The starting design, a 70-residue minibinder, lay against the ribosomal silencing factor RsfS of Helicobacter through its second and third helices.

Target sequence: MQENRQEAIEVICQIIEDKKGEDIEIFNLKDTDYFVDFVVIATALIDRHAMALLEELKKQLKAKGESFFHIDEENPDWIVIDLGDIIVHLFTENQRKKFNLEEFLQKLLQEKERKDKNV

Starting binder sequence: QDPLKELIEIIEKEDLSETQKELLEHLAKIQIKRYKRIVGGSSEQMKKIRFPKIKANIIKLAKLFKKNKQ

Structure prediction before any mutation:
């Protein structure tokens, strides 16, 4: 169970690295107030590169038995891949800096850690 | 009823930056689309079960953004 999710995350990261995606960040949000267990964030160079990353992720994850809740590829400068318990965000560099999702997720983790210490 | 439109209206009324609003609206969109897959489009389950939970989550996340402005 936990090993399958770690394997999926490793496959995601390996695909992104092999396809020259950059700045991969992984967030374990279990037991936080977030709506998914894991988030992976990476940077794509341009729209076409983001689409290539998406197609390879779909191919290899489907081959490993993953099903997809939703894929939002309407705006290639920010692609969302929802696996249910894992969400992968593919941003271009400008969109990643604009939204700074990782800073928000880091603060969510800090808030959870603070509440746990008070209990 | 359009549950995403309702969430967007709630987010737009918050004292947040345009970028923060845009991020929250995207997170709301993700949650609405998960619901549609889970319930197969059932309007009753959306209104009574899933939407209240999504709305509460978005409001909680908006409060976290407000803390981060300091």

Helix 2 ran from the target's Lys98 and Phe99 across the strand residues Trp78, Val80, Asp82 and Phe69, also touching the loop at Tyr34 and Phe35. Helix 3 met that loop at Asp33 and lay along the target helix bearing Phe104. All structures and effects reported here were computed by a predictive model, not measured. Each trial changed binder residues in the best design so far, called the parent.

## Trial 1: Arg37→Lys/Ile38→Gln

Both original helix 2 residues rested against the target's Phe69. Interaction with the target was predicted to be essentially unaffected, and the parent was kept. Lys37 still touched Phe69 and hydrogen-bonded to its backbone, whereas Gln38 found no lasting partner. A small gain and loss may have cancelled.

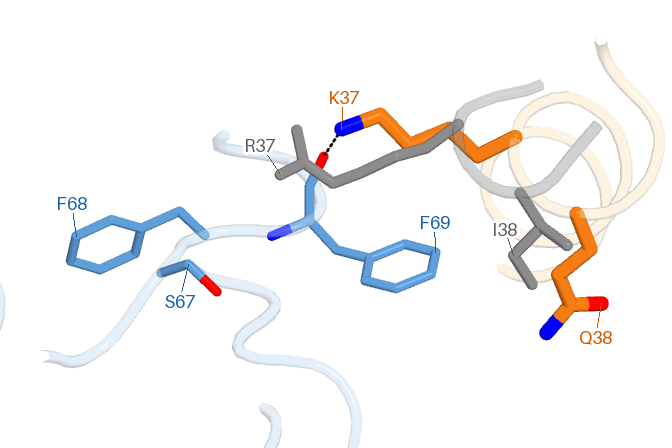
Arg37→Lys/Ile38→Gln near target Ser67, Phe68 and Phe69, with old side chains gray, new ones orange and target residues blue. The close-ups each come from a single predicted structure, whose polar contacts are dashed; the text goes by what most predictions agree on, which may be fewer bonds.

## Trial 2: Lys29→Asn

Lys29, in helix 2, formed a salt bridge with the target's Asp72. The variant was expected to grip about as tightly as the parent and was not adopted. Asn29 made no persistent contact, suggesting that the bridge contributed little.

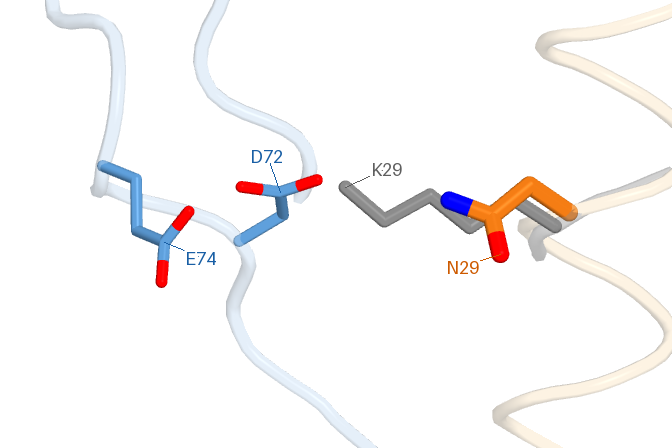
Lys29→Asn with target Asp72 and Glu74.

## Trial 3: Lys33→Asn

The binder's Lys33 lay against the target's His70 and hydrogen-bonded to it. The model estimated that the change boosted binding, and it was carried forward. Asn33 kept both interactions, so the contacts do not explain the gain, although a shorter, neutral side chain may hold the bond with less loss of flexibility.

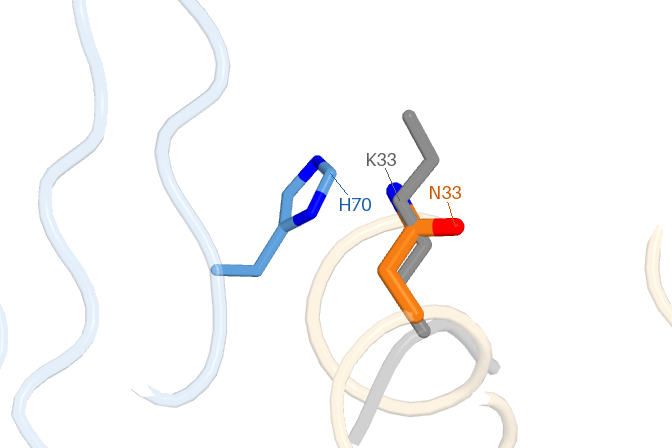
Lys33→Asn beside target His70.

## Trial 4: Arg34→Pro

Arg34, in helix 2, touched the target's Phe69, formed a salt bridge with Asp82 and hydrogen-bonded to the Gly84 backbone. The computed outcome was strongly negative for binding, and the change was dropped. Pro34 retained only Phe69, and binder Leu27 and Arg37 also lost contacts. Proline offers Asp82 no hydrogen bond and probably strained the helix too.

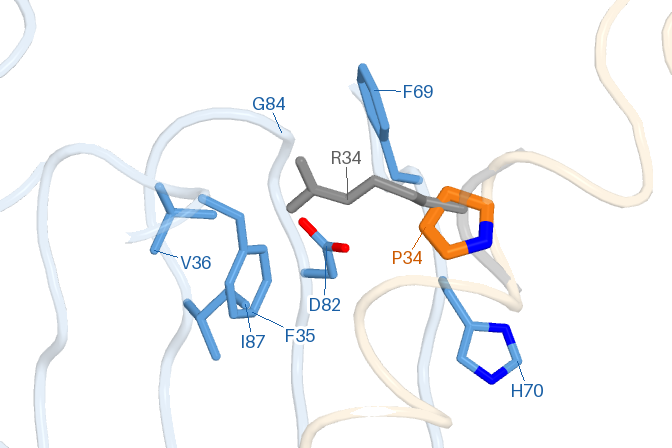
Arg34→Pro among target Phe35, Phe69, Asp82 and Gly84.

## Trial 5: His26→Ile/Lys60→His/Asn68→Gln

His26, in helix 2, touched the target's Trp78. In helix 3, Lys60 paired with target Asp33 and Asn68 met Lys107. Binding was predicted to weaken, so the parent stood. All three replacements kept their partners, but His60 made a hydrogen bond in place of the salt bridge, and binder Arg37 lost its bond to the target's Phe68 backbone. No single change could be blamed.

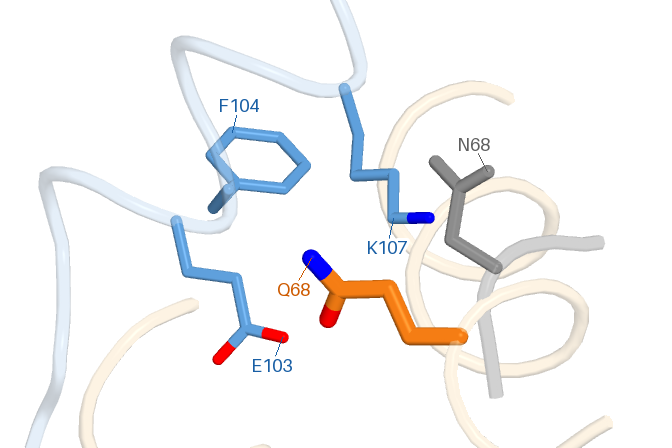
Asn68→Gln with target Glu103, Phe104 and Lys107.

## Trial 6: Arg37→Glu

Arg37 touched the target's Phe69 and hydrogen-bonded to the Phe68 backbone. The modelled interaction was about equally favourable after this charge reversal, which was not retained. Glu37 had no consistent partner, implying that arginine's contacts here were dispensable.

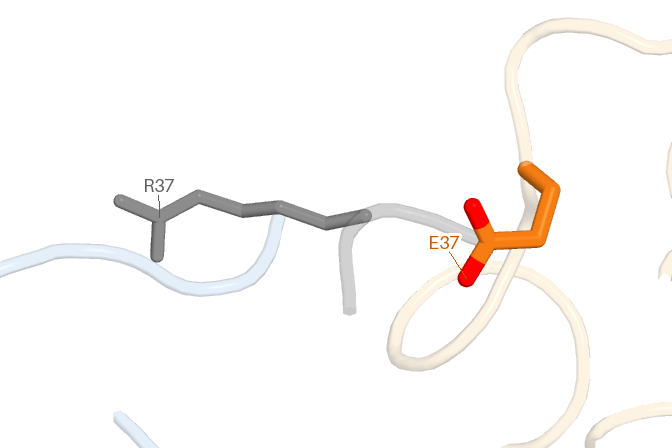
Arg37→Glu, with the old binder laid onto the new pose and no target residue near enough to draw.

## Trial 7: Arg37→Tyr/Lys60→Leu

Arg37 engaged the target's Phe68 and Phe69, while Lys60 formed its salt bridge with Asp33. The variant was expected to grip more tightly and became the parent. Tyr37 lay against Phe69 and Leu60 against Asp33, with both polar bonds gone. Aromatic or nonpolar packing may suit these sites better than long, charged side chains, but neither change was tested alone.

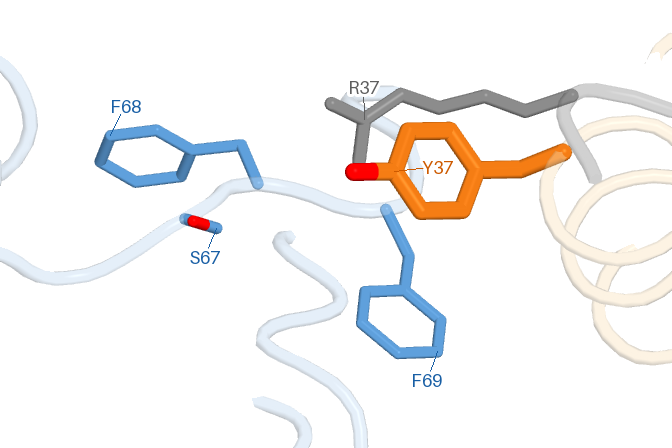
Arg37→Tyr near target Ser67, Phe68 and Phe69.

## Trial 8: Leu23→Trp/Gln31→Met/Tyr37→Phe

Along helix 2, Leu23 sat among the target's Trp78, Phe99 and Leu101, Gln31 touched Phe35, and Tyr37 touched Phe69. The model estimated greatly diminished binding, and the set was discarded. The binder could not be placed reliably, so new contacts were unknown. Tryptophan may have been too bulky for the recess around Leu23, though the other changes could have contributed.

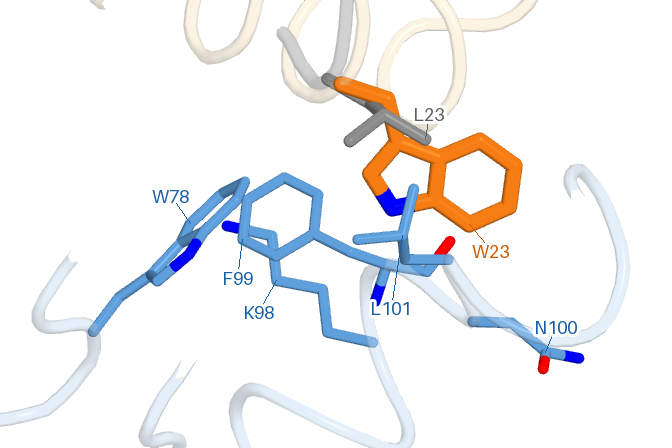
Leu23→Trp, laid onto the parent's pose, with target Trp78, Phe99 and Leu101.

## Trial 9: Thr19→Val

Thr19, early in helix 2, rested against the target's Lys98 and Phe99. The computed effect on binding was flat, leaving the parent in place. The similarly shaped Val19 kept both contacts, so the hydroxyl appeared unimportant.

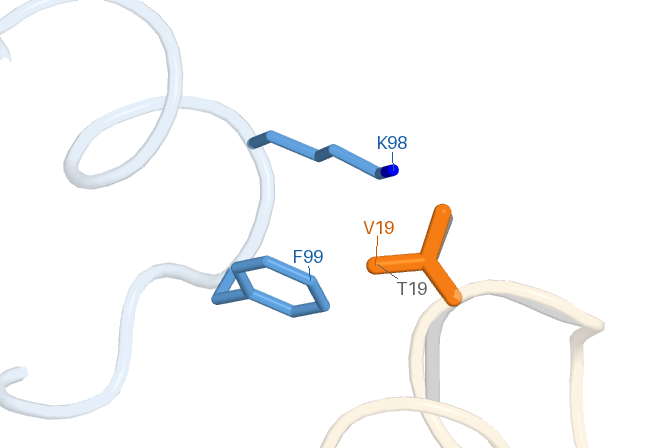
Thr19→Val beside target Lys98 and Phe99.

## Trial 10: Ile30→Thr

Ile30, midway along helix 2, contacted the target's Phe35 and Val80. The predicted association weakened, and isoleucine was kept. Thr30 reached Phe35 but not Val80. The smaller, more polar side chain probably left this hydrophobic patch underfilled.

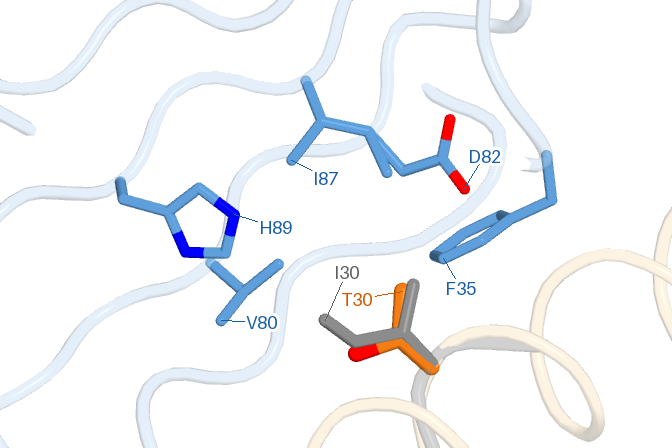
Ile30→Thr with target Phe35, Val80, Asp82, Ile87 and His89.

## Trial 11: Arg34→Met

In this parent, Arg34 touched the target's Phe35 and made polar bonds to Asp82 and the Gly84 backbone. Interaction was predicted to be heavily disfavoured, and the variant was set aside. Met34 touched Phe35 and Val36 but made neither bond, and binder Leu27 lost target Tyr34 and Phe35. Since methionine suits helices, this loss and the one with proline pointed to a need for a polar partner for Asp82.

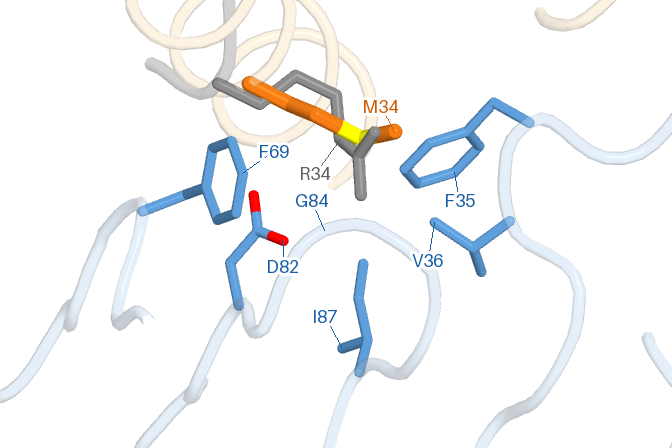
Arg34→Met among target Phe35, Val36, Asp82 and Gly84.

## Trial 12: Thr19→Ile/Gln31→Phe/Ile38→Leu

On the target, Thr19 met Lys98 and Phe99, Gln31 met Phe35, and Ile38 met Phe69. The variant was expected to grip far more loosely and was not taken further. Those contacts survived and Phe31 added target Tyr34, but binder Leu27 and Leu60 lost hold of the Asp33–Phe35 loop. The bulky Phe31 may have displaced them from that loop, although its effect was not isolated.

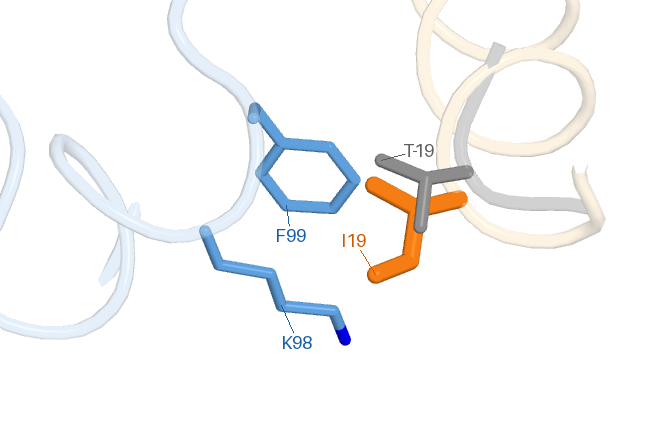
Thr19→Ile beside target Lys98 and Phe99.

## Trial 13: Leu61→Tyr

Leu61, in helix 3, touched the target's Tyr34 and Phe104. The model estimated improved binding, and the change was adopted. Tyr61 kept both neighbours and also reached target Asp33 and Phe35, hydrogen-bonding to their backbones. Binder Leu27 gained Phe104, while Leu23, Asn57 and Asn68 each lost a contact. Tyrosine probably suited the site because its ring could sit among aromatics while its hydroxyl bonded to the loop.

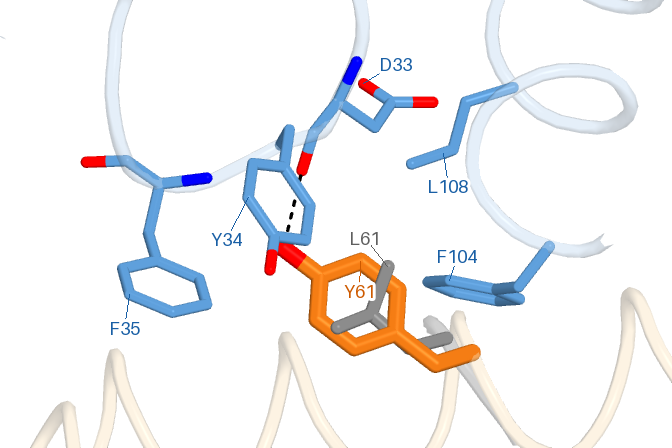
Leu61→Tyr with target Asp33, Tyr34, Phe35 and Phe104.

## Trial 14: Asn68→Leu

Asn68, at the end of helix 3, only grazed the target's Lys107. The calculated outcome was neutral for binding, and the parent remained. Leu68 contacted Glu103, Phe104 and Lys107, but extra packing at this peripheral site apparently added little.

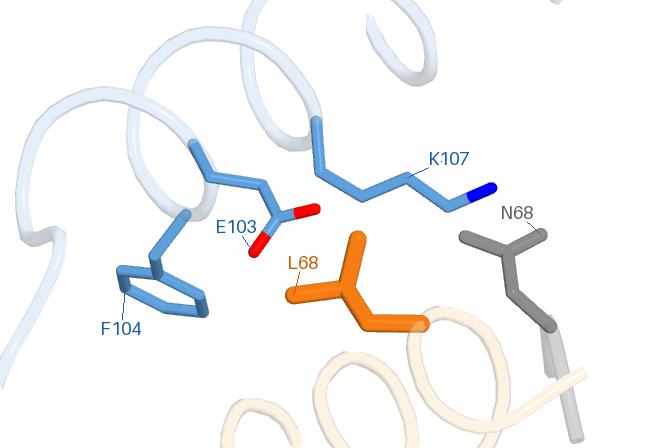
Asn68→Leu with target Glu103, Phe104 and Lys107.

## Trial 15: Leu23→Met/Arg34→His/Asn68→Leu

Leu23 now only brushed the target's Trp78, Phe99, Leu101 and Phe104. Arg34 held Phe35, Asp82 and Gly84, and Asn68 grazed Lys107. Binding was predicted to strengthen, and all three changes were carried forward.

Met23 settled against Phe99 and Leu101, and Leu68 repeated its earlier contacts. His34 hydrogen-bonded to Asp82 and lay against Phe35, Phe69 and Gly84, so a polar link survived without the salt bridge. Binder Tyr35 gained target Phe35, while Leu27 and Tyr61 lost some loop contacts. Because Leu68 alone had been neutral, the gain probably involved Met23, His34 or both.

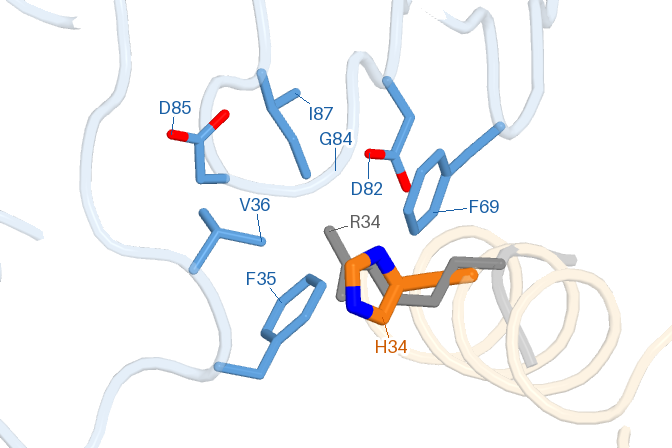
Arg34→His among target Phe35, Phe69, Asp82 and Gly84.

## Trial 16: Met23→Glu/Leu27→Glu/Phe65→Leu

Met23 touched the target's Phe99 and Leu101, while Leu27 and the helix 3 residue Phe65 both met Phe104. Modelled interaction was severely disfavoured, and the parent was kept. No dependable arrangement of the complex emerged. Burying two carboxylates against a hydrophobic surface was the likeliest cause, though Leu65 was not tested separately.

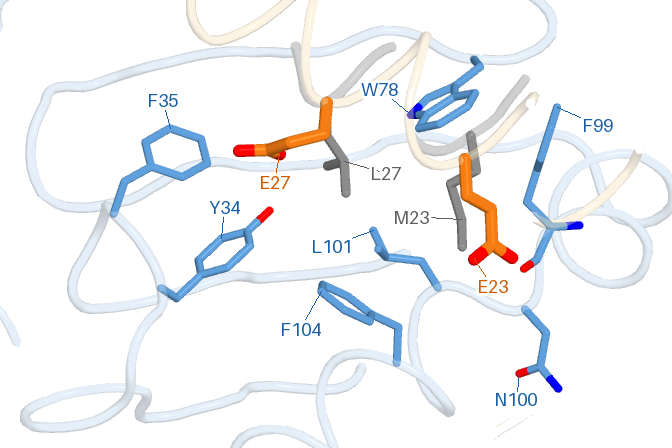
Met23→Glu/Leu27→Glu, laid onto the parent's pose, with target Trp78, Phe99, Leu101 and Phe104.

## Trial 17: Met23→Leu/Gln31→Ser/Phe65→Ile

On the target, Met23 contacted Phe99 and Leu101, Gln31 contacted Phe35, and Phe65 contacted Phe104. The expected grip was about as tight as the parent's, and the changes were not kept. Leu23 retained only Phe99, while Ser31 and Ile65 preserved their predecessors' contacts. These positions seemed to tolerate modest or smaller replacements, unless opposing effects cancelled.

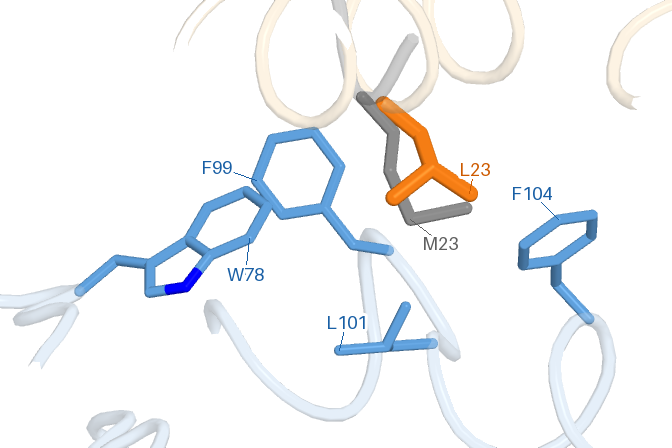
Met23→Leu with target Trp78, Phe99, Leu101 and Phe104.

## The resulting design and the target's preferences

The best design came from trial 15 and carried Leu23→Met/Lys33→Asn/Arg34→His/Arg37→Tyr/Lys60→Leu/Leu61→Tyr/Asn68→Leu. Its interface was modelled with confidence, and its predicted binding was far better than that of the start.

Final binder sequence: QDPLKELIEIIEKEDLSETQKEMLEHLAKIQINHYKYIVGGSSEQMKKIRFPKIKANIILYAKLFKKLKQ

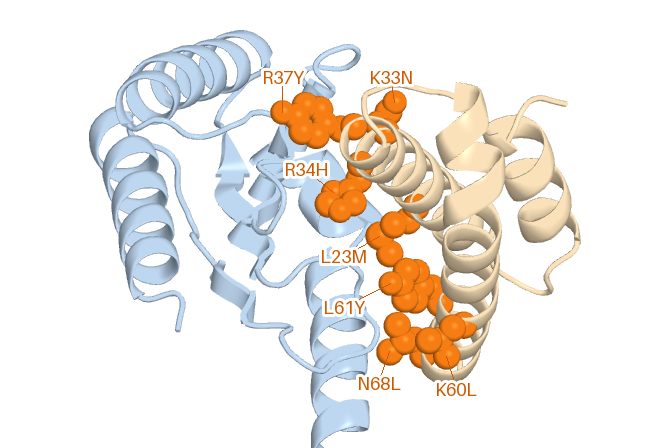
The final complex, with the target pale blue, the binder pale orange and side chains differing from the start as orange spheres.

The predictions favoured a hydrophobic core: methionine or leucine at binder position 23 against target Phe99, Leu27 and a nonpolar residue at 65 against Phe104, and Ile30 over Phe35 and Val80. Around it, they favoured a hydrogen-bond donor at 34 for target Asp82 (histidine or arginine), Asn33 for His70, and Tyr61 for the backbone of the Asp33–Phe35 loop. Binder Tyr37 and Leu60 were favoured as a pair, while the single changes at 19, 29 and 68 mattered little.

The predictions argued against proline or methionine at 34 and threonine at 30. Less certainly, since these came only in combinations, they also argued against acidic residues at 23 and 27 and large aromatic rings at 23 or 31.